User: The target is the DprA winged helix domain-containing protein from Burkholderiales. What chemical problem does its surface pose?

Target: MDAQSPSREVAAAAEVIRQHLLQHPQASDTAEGIQRWWVLPQLGEVSLQVVEAALALLETEGVIQRLQQAWAPTAYLAARPQGEGRRPTDH

Starting minibinder: MSAEELRAEKERILAEMERILAEDEPSEEEIQWYENARIIEEASRDSDDVFALRSNVGVMLDPLEGLRALKRARRARRARAAR

The two are predicted to dock like this:
Amino acid sequence: MDAQSPSREVAAAAEVIRQHLLQHPQASDTAEGIQRWWVLPQLGEVSLQVVEAALALLETEGVIQRLQQAWAPTAYLAARPQGEGRRPTDH
Amino acid sequence: MSAEELRAEKERILAEMERILAEDEPSEEEIQWYENARIIEEASRDSDDVFALRSNVGVMLDPLEGLRALKRARRARRARAAR
């Protein structure tokens, strides 16, 4: 366990966060809140960098969205599907 | 706190932000902080999940403190300019 690669740790944290949102689809928190309240109970202590990498991965997969705030930590929550009915009907 | 109490706390946070915004003409940044807080509130508006509600209240306090800090800085700048 002490020789685990960062990509394994990141993948494990991402899976925990994904499962948390399946059970609590309306939850939101900062990266530090997710580390403490979502990840710690399942995996124990993982670094904030690992949690942030997991969140970045989930964002690229369309699982979460981020709300950036100039004077406050970024908040993360489940991604919302975009509507398709806004497309021009030209083609 | 109960789910009902947590939902009421979210409403109080939004009401306080609205009060702060009403004091002056809000900047686009201040409006964005309020809109972010509304998005977070809406995400759990109908939930009975105390875990989700508690985390959302915690996250909504961040943009409220940002508004308070910005207004303090603006007041201090005006006070210096008036001397």
């Amino acid at each position: 366990m002490d020789a685990q690669s960062p990509s394994r740790e990141v993948a494990a944290a991402a899976e925990v966060i994904r499962q948390h949102l399946l059970q609590h689809p309306q939850a939101s928190d900062t990266a530090e809140g997710i580390q403490r309240w979502w990840v710690l109970p399942q995996l124990g202590e993982v670094s904030l960098q690992v949690v942030e990498a997991a969140l970045a991965l989930l964002e690229t997969e369309g699982v979460i969205q981020r709300l950036q705030q100039a004077w406050a930590p970024t908040a993360y929550l489940a991604a919302r599907p975009q509507g398709e009915g806004r497309r021009p009907t030209d083609h | 706190m109960s789910a009902e109490e947590l939902r009421a706390e979210k409403e109080r946070i939004l009401a306080e932000m609205e009060r702060i915004l009403a004091e002056d003409e809000p900047s686009e940044e201040e409006i964005q902080w309020y809109e972010n807080a509304r998005i977070i509130e809406e995400a759990s508006r109908d939930s009975d999940d105390v875990f989700a509600l508690r985390s959302n209240v915690g996250v909504m306090l961040d943009p409220l403190e940002g508004l308070r800090a910005l207004k303090r800085a603006r007041r201090a700048r005006r006070a210096r300019a008036a001397r």

Expert: The site is mostly loops, with some strand, and mixes polar and nonpolar side chains. A binder has to cover greasy surface while replacing the hydrogen bonds that buried polar groups lose with water. Every structure and binding outcome here comes from a model rather than a measurement.

User: Is the effect of the binder mutations S44R and D49E on affinity positive, negative or null?

Expert: Negative, as predicted. The mutant adds a positive charge in helix 2 and lengthens an acidic loop residue. Neither it nor the start has a reliable placement on the target, so contacts cannot explain the drop. The start remains the working design.

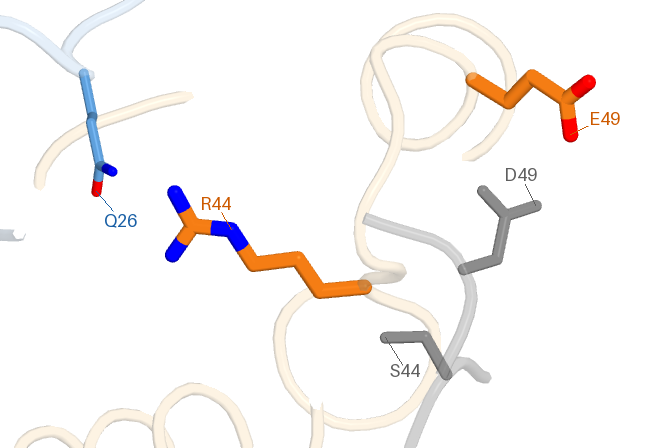
S44R and D49E near target Q26, the old binder overlaid on the new pose, with old side chains gray, new ones orange and target residues blue. In every panel, a dashed line is a polar contact in that particular model; the discussion ignores those that don't recur across predictions.

User: Which way does V59N shift affinity?

Expert: Downward, the model suggests. An amide replaces a nonpolar side chain in helix 3, but the binding mode stays unresolved and the cause unclear. Valine stays.

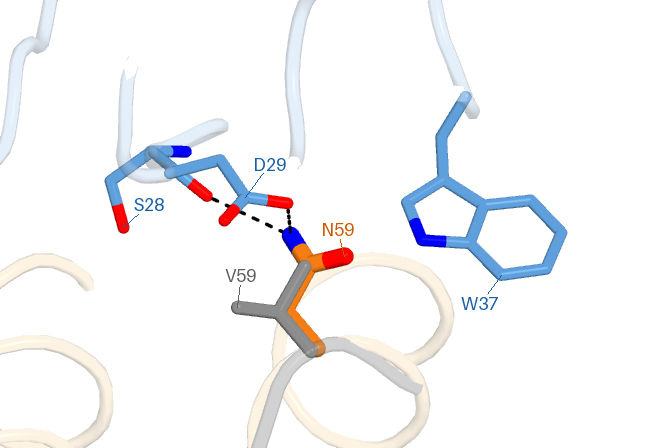
V59N with target S28, D29 and W37, the old binder overlaid on the new pose.

User: Does the D49Y mutant lose affinity?

Expert: Yes, a loss is predicted. The loop trades a small acid for a large aromatic ring, with no dependable contacts to interpret, and the mutation is dropped.

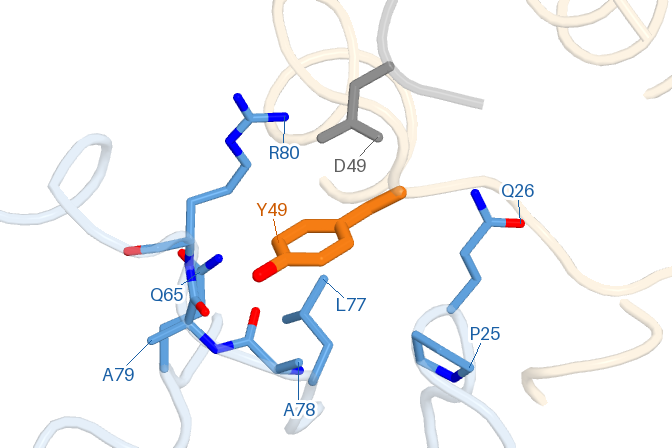
D49Y with target P25, Q26, L77 and R80, the old binder overlaid on the new pose.

User: With N36R, is binding tightened or loosened?

Expert: Seemingly neither, in the model. A long, positive side chain in helix 2 leaves the placement uncertain, and the working design keeps asparagine.

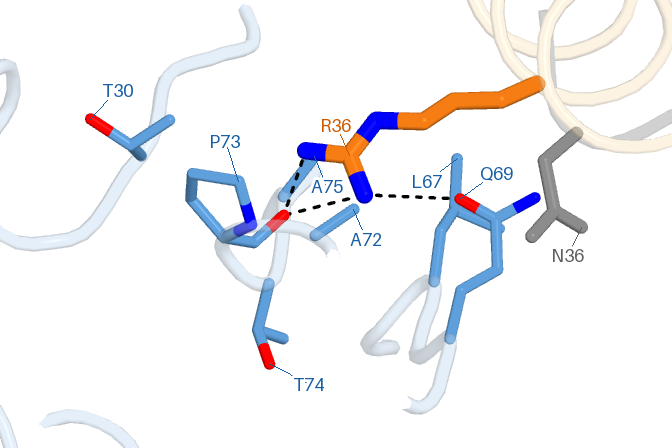
N36R with target T30, L67, Q69 and A75.

User: What effect does D49Q have?

Expert: A negative one is predicted, so it is discarded. Glutamine is polar but longer and uncharged. Since glutamate also appears in a poorer mutant, charge may not be the whole story, though no trustworthy pose settles this.

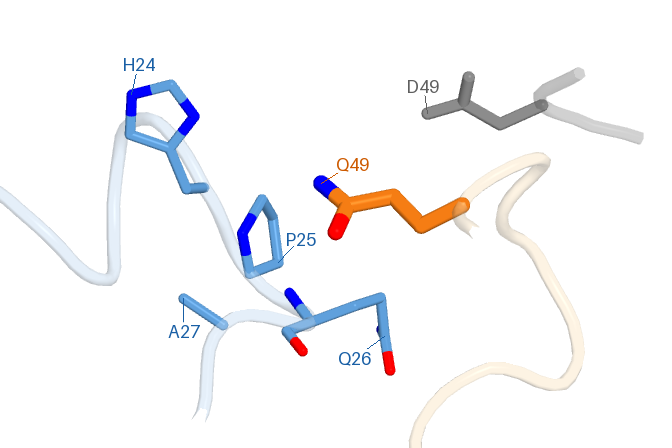
D49Q with target H24 through A27, the old binder overlaid on the new pose.

User: Which way does affinity move with D49T and S55T?

Expert: Predicted affinity drops. Branched threonines enter the loop and helix 3, the docking remains uncertain, and neither can be singled out. Both are left behind.

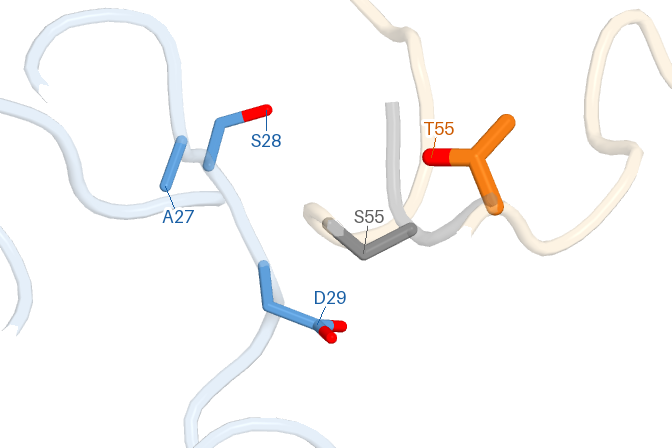
S55T with target A27, S28 and D29.

User: Does N56V cost affinity?

Expert: No, predicted affinity is about the same. Removing this helix 3 amide says little while the binder has no settled position. The start is still the working design.

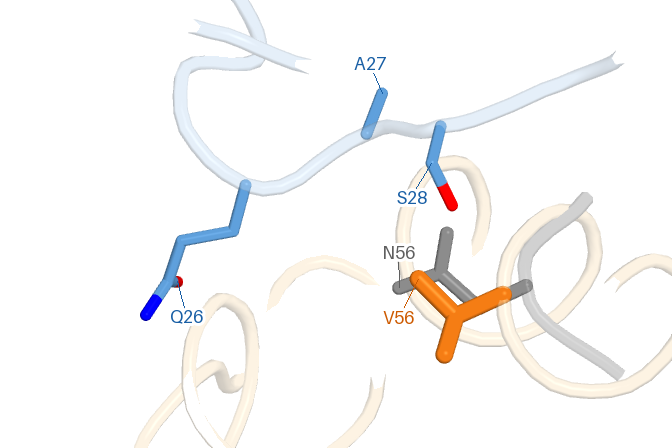
N56V with target Q26, A27 and S28.

User: Does P63M tighten or loosen binding?

Expert: It tightens it, by the look of the prediction. The binder now takes a credible pose, with M63 grazing target Q69 and A75. Such light contact seems an incomplete explanation; replacing proline also restores a backbone NH, which may steady helix 3. P63M enters the working design.

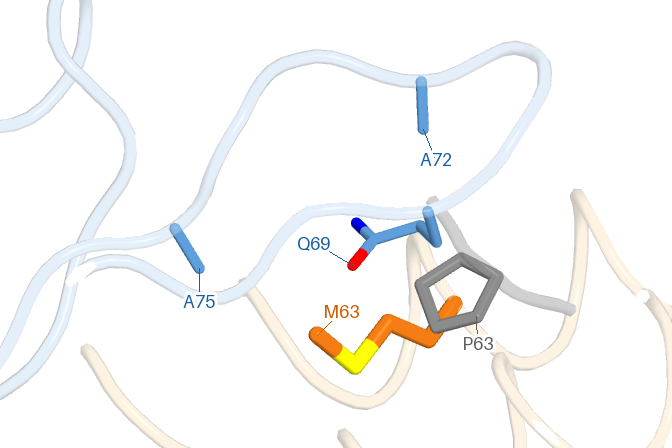
P63M with target Q69, A72 and A75.

User: Are R38K and A43I together positive, negative or null?

Expert: Positive, the model says. Both lie in helix 2, where position 38 makes no consistent target contact with either side chain. A43 only brushes target Q26 and L77, whereas I43 rests against L77 and has a backbone hydrogen bond to Q26. Isoleucine suits a leucine neighbor, though this pair alone cannot assign credit. Both carry forward.

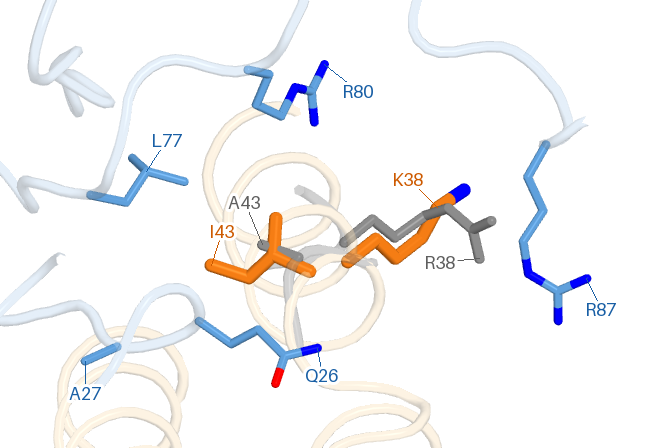
A43I and R38K with target Q26, A27, L77 and R80.

User: In which direction does A52T move affinity?

Expert: Predicted affinity falls. In helix 3, A52 sits against target A27. Threonine reaches Q26 as well, but the salt bridge from binder E42 to target R80 disappears. The larger side chain may nudge the binder out of position, so alanine stays.

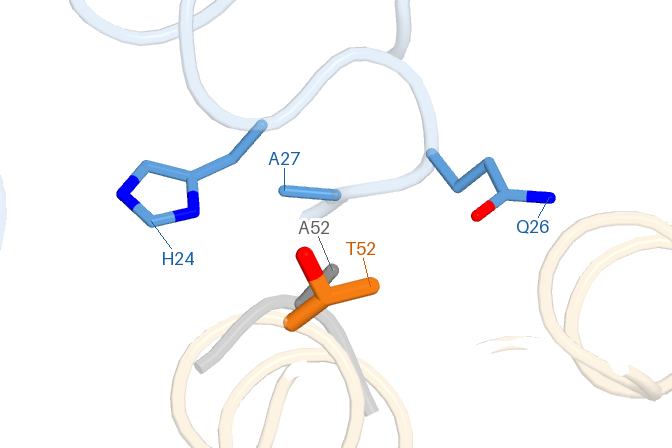
A52T with target H24, Q26 and A27.

User: Does A52S lose affinity?

Expert: Yes, according to the prediction. Serine likewise touches target Q26 and A27, and its hydroxyl gains no hydrogen bond to the target. Added size or unsatisfied polarity could explain both substitutions. The working design is unchanged.

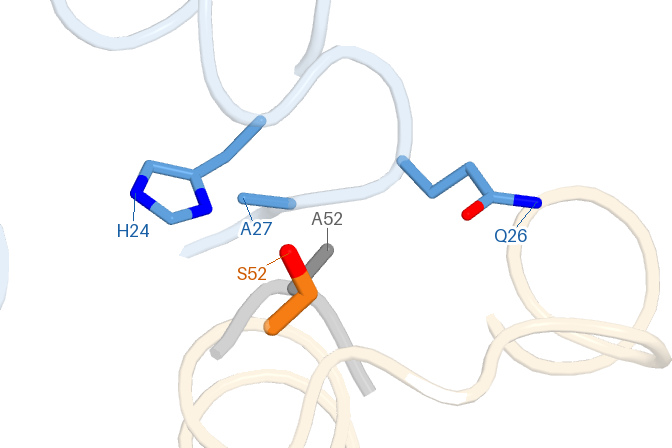
A52S with target H24, Q26 and A27.

User: With I39N and D49P, is binding tighter or looser?

Expert: Much looser, in the model. In the working design, I39 of helix 2 leans on target L67, while D49 lies against target H24 and hydrogen-bonds to it. The mutant has no reliable pose. Asparagine is a poor partner for leucine and proline lacks the carboxylate, so either could be responsible. Neither is kept.

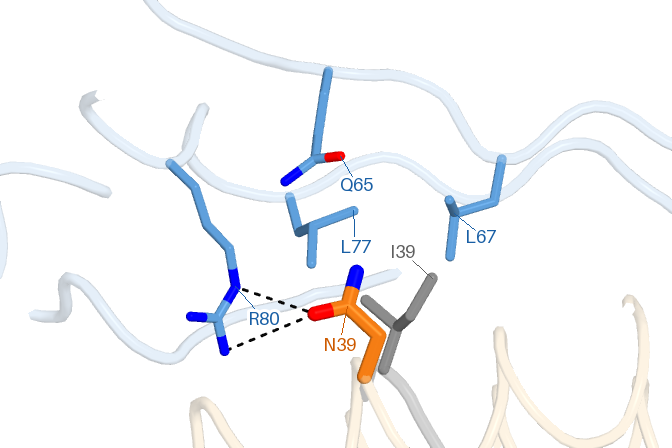
I39N with target Q65, L67, L77 and R80.

User: What is the effect of I43A?

Expert: Negative, as computed. The backbone hydrogen bond to target Q26 survives, but the contact with L77 goes. Because K38 is still present, this isolates the isoleucine's contribution, probably its nonpolar reach to L77. I43 stays.

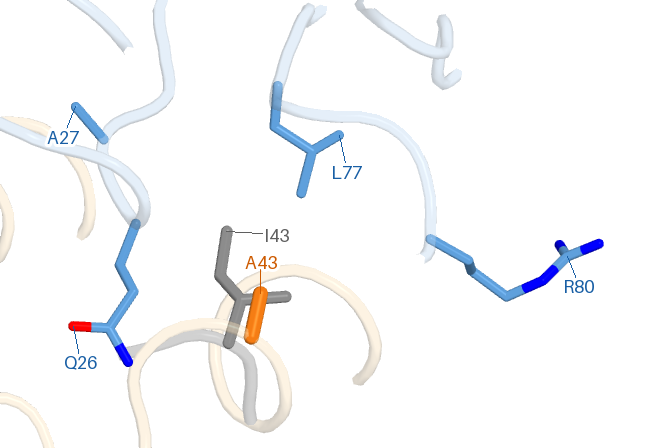
I43A with target Q26, A27, L77 and R80.

User: Where do I40V and D49Y send affinity?

Expert: Sharply downward, the prediction says, and the pose becomes uncertain. Valine shortens a helix 2 side chain that meets target L67, while tyrosine replaces the acid bonded to target H24. D49Y alone fares worse than the start, but that does not clear I40V. Both are dropped.

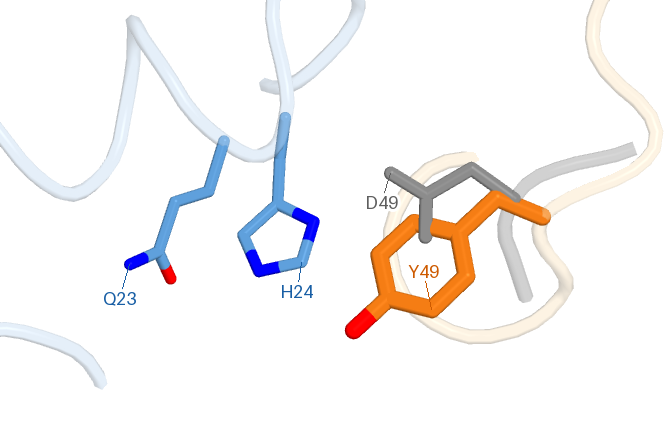
D49Y with target Q23 and H24.

User: Does the A52Q mutant lose affinity?

Expert: Yes, the predicted loss is large. Alanine's snug contact with target A27 gives way to an unresolved binding mode. Together with serine and threonine, this suggests little tolerance for anything larger and more polar. A52 remains.

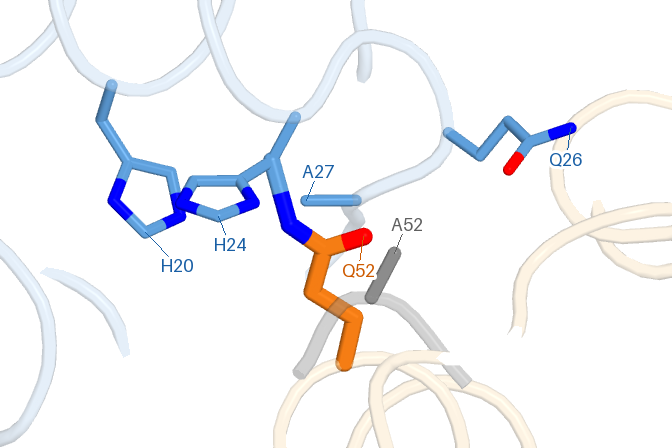
A52Q with target H20, H24, Q26 and A27.

User: Is binding tightened or loosened by W33P?

Expert: Greatly tightened, in the model. In helix 2, W33 contacts target Q69 and A72, and proline keeps only Q69. However, binder Q32 and M63 now settle against Q69, and binder D62 meets target P73. Removing the bulky ring, or reshaping the helix with proline, may let the neighbors approach this loop. W33P is kept.

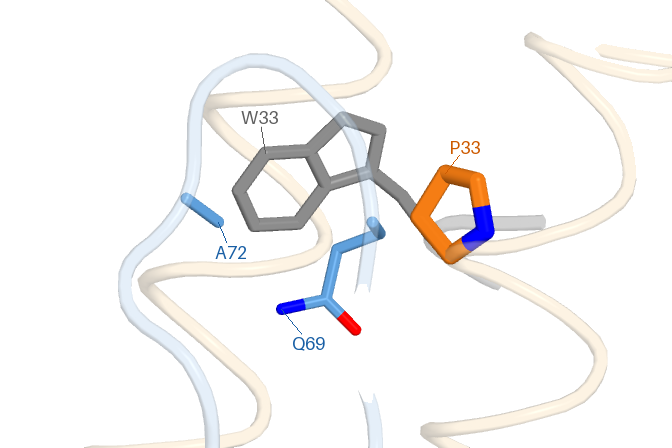
W33P with target Q69 and A72.

User: Which design is best overall?

Expert: The one carrying W33P, R38K, A43I and P63M. It has a confidently modelled interface and is predicted to bind far better than the start.

Final design: MSAEELRAEKERILAEMERILAEDEPSEEEIQPYENAKIIEEISRDSDDVFALRSNVGVMLDMLEGLRALKRARRARRARAAR

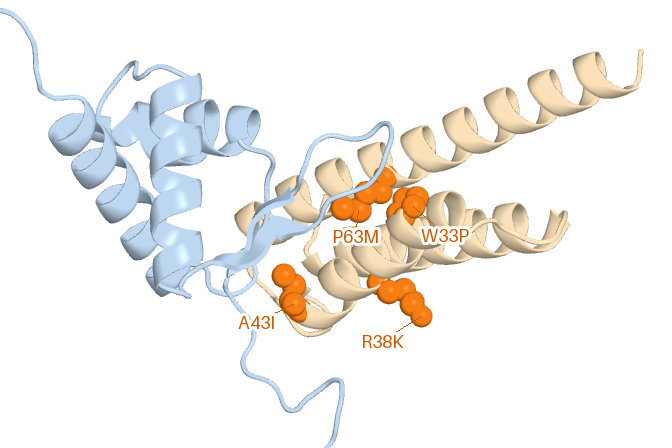
The whole final complex, with the target pale blue, the binder pale orange and side chains that differ from the start as orange spheres.

User: What does this target want from a binder?

Expert: The predictions favor nonpolar side chains over the target's strands: binder I39 and I40 against L67, and I43 against L77, the last tested on its own.

Along the target's H24 to D29 loop, they favor compact side chains, many able to hydrogen-bond. Binder D49 bonds to H24, S47 to Q26, S55 to the S28 backbone, and N56 to Q26 and S28. Binder A52 fits against A27, and V59 against D29.

At the target's Q68 to P73 loop, they favor proline over tryptophan at binder position 33 and methionine over proline at 63. Binder N36 hydrogen-bonds to Q69 and the Q68 backbone, while binder A69 and L70 cover W71. The neutral results at 36 and 56 come from designs without a settled pose, so those amides may still matter.

The predictions argue against larger polar residues at 52, alanine at 43 and asparagine at 59. Every mutant that replaces D49 also fares worse, and those that also alter I39 or I40 fare far worse.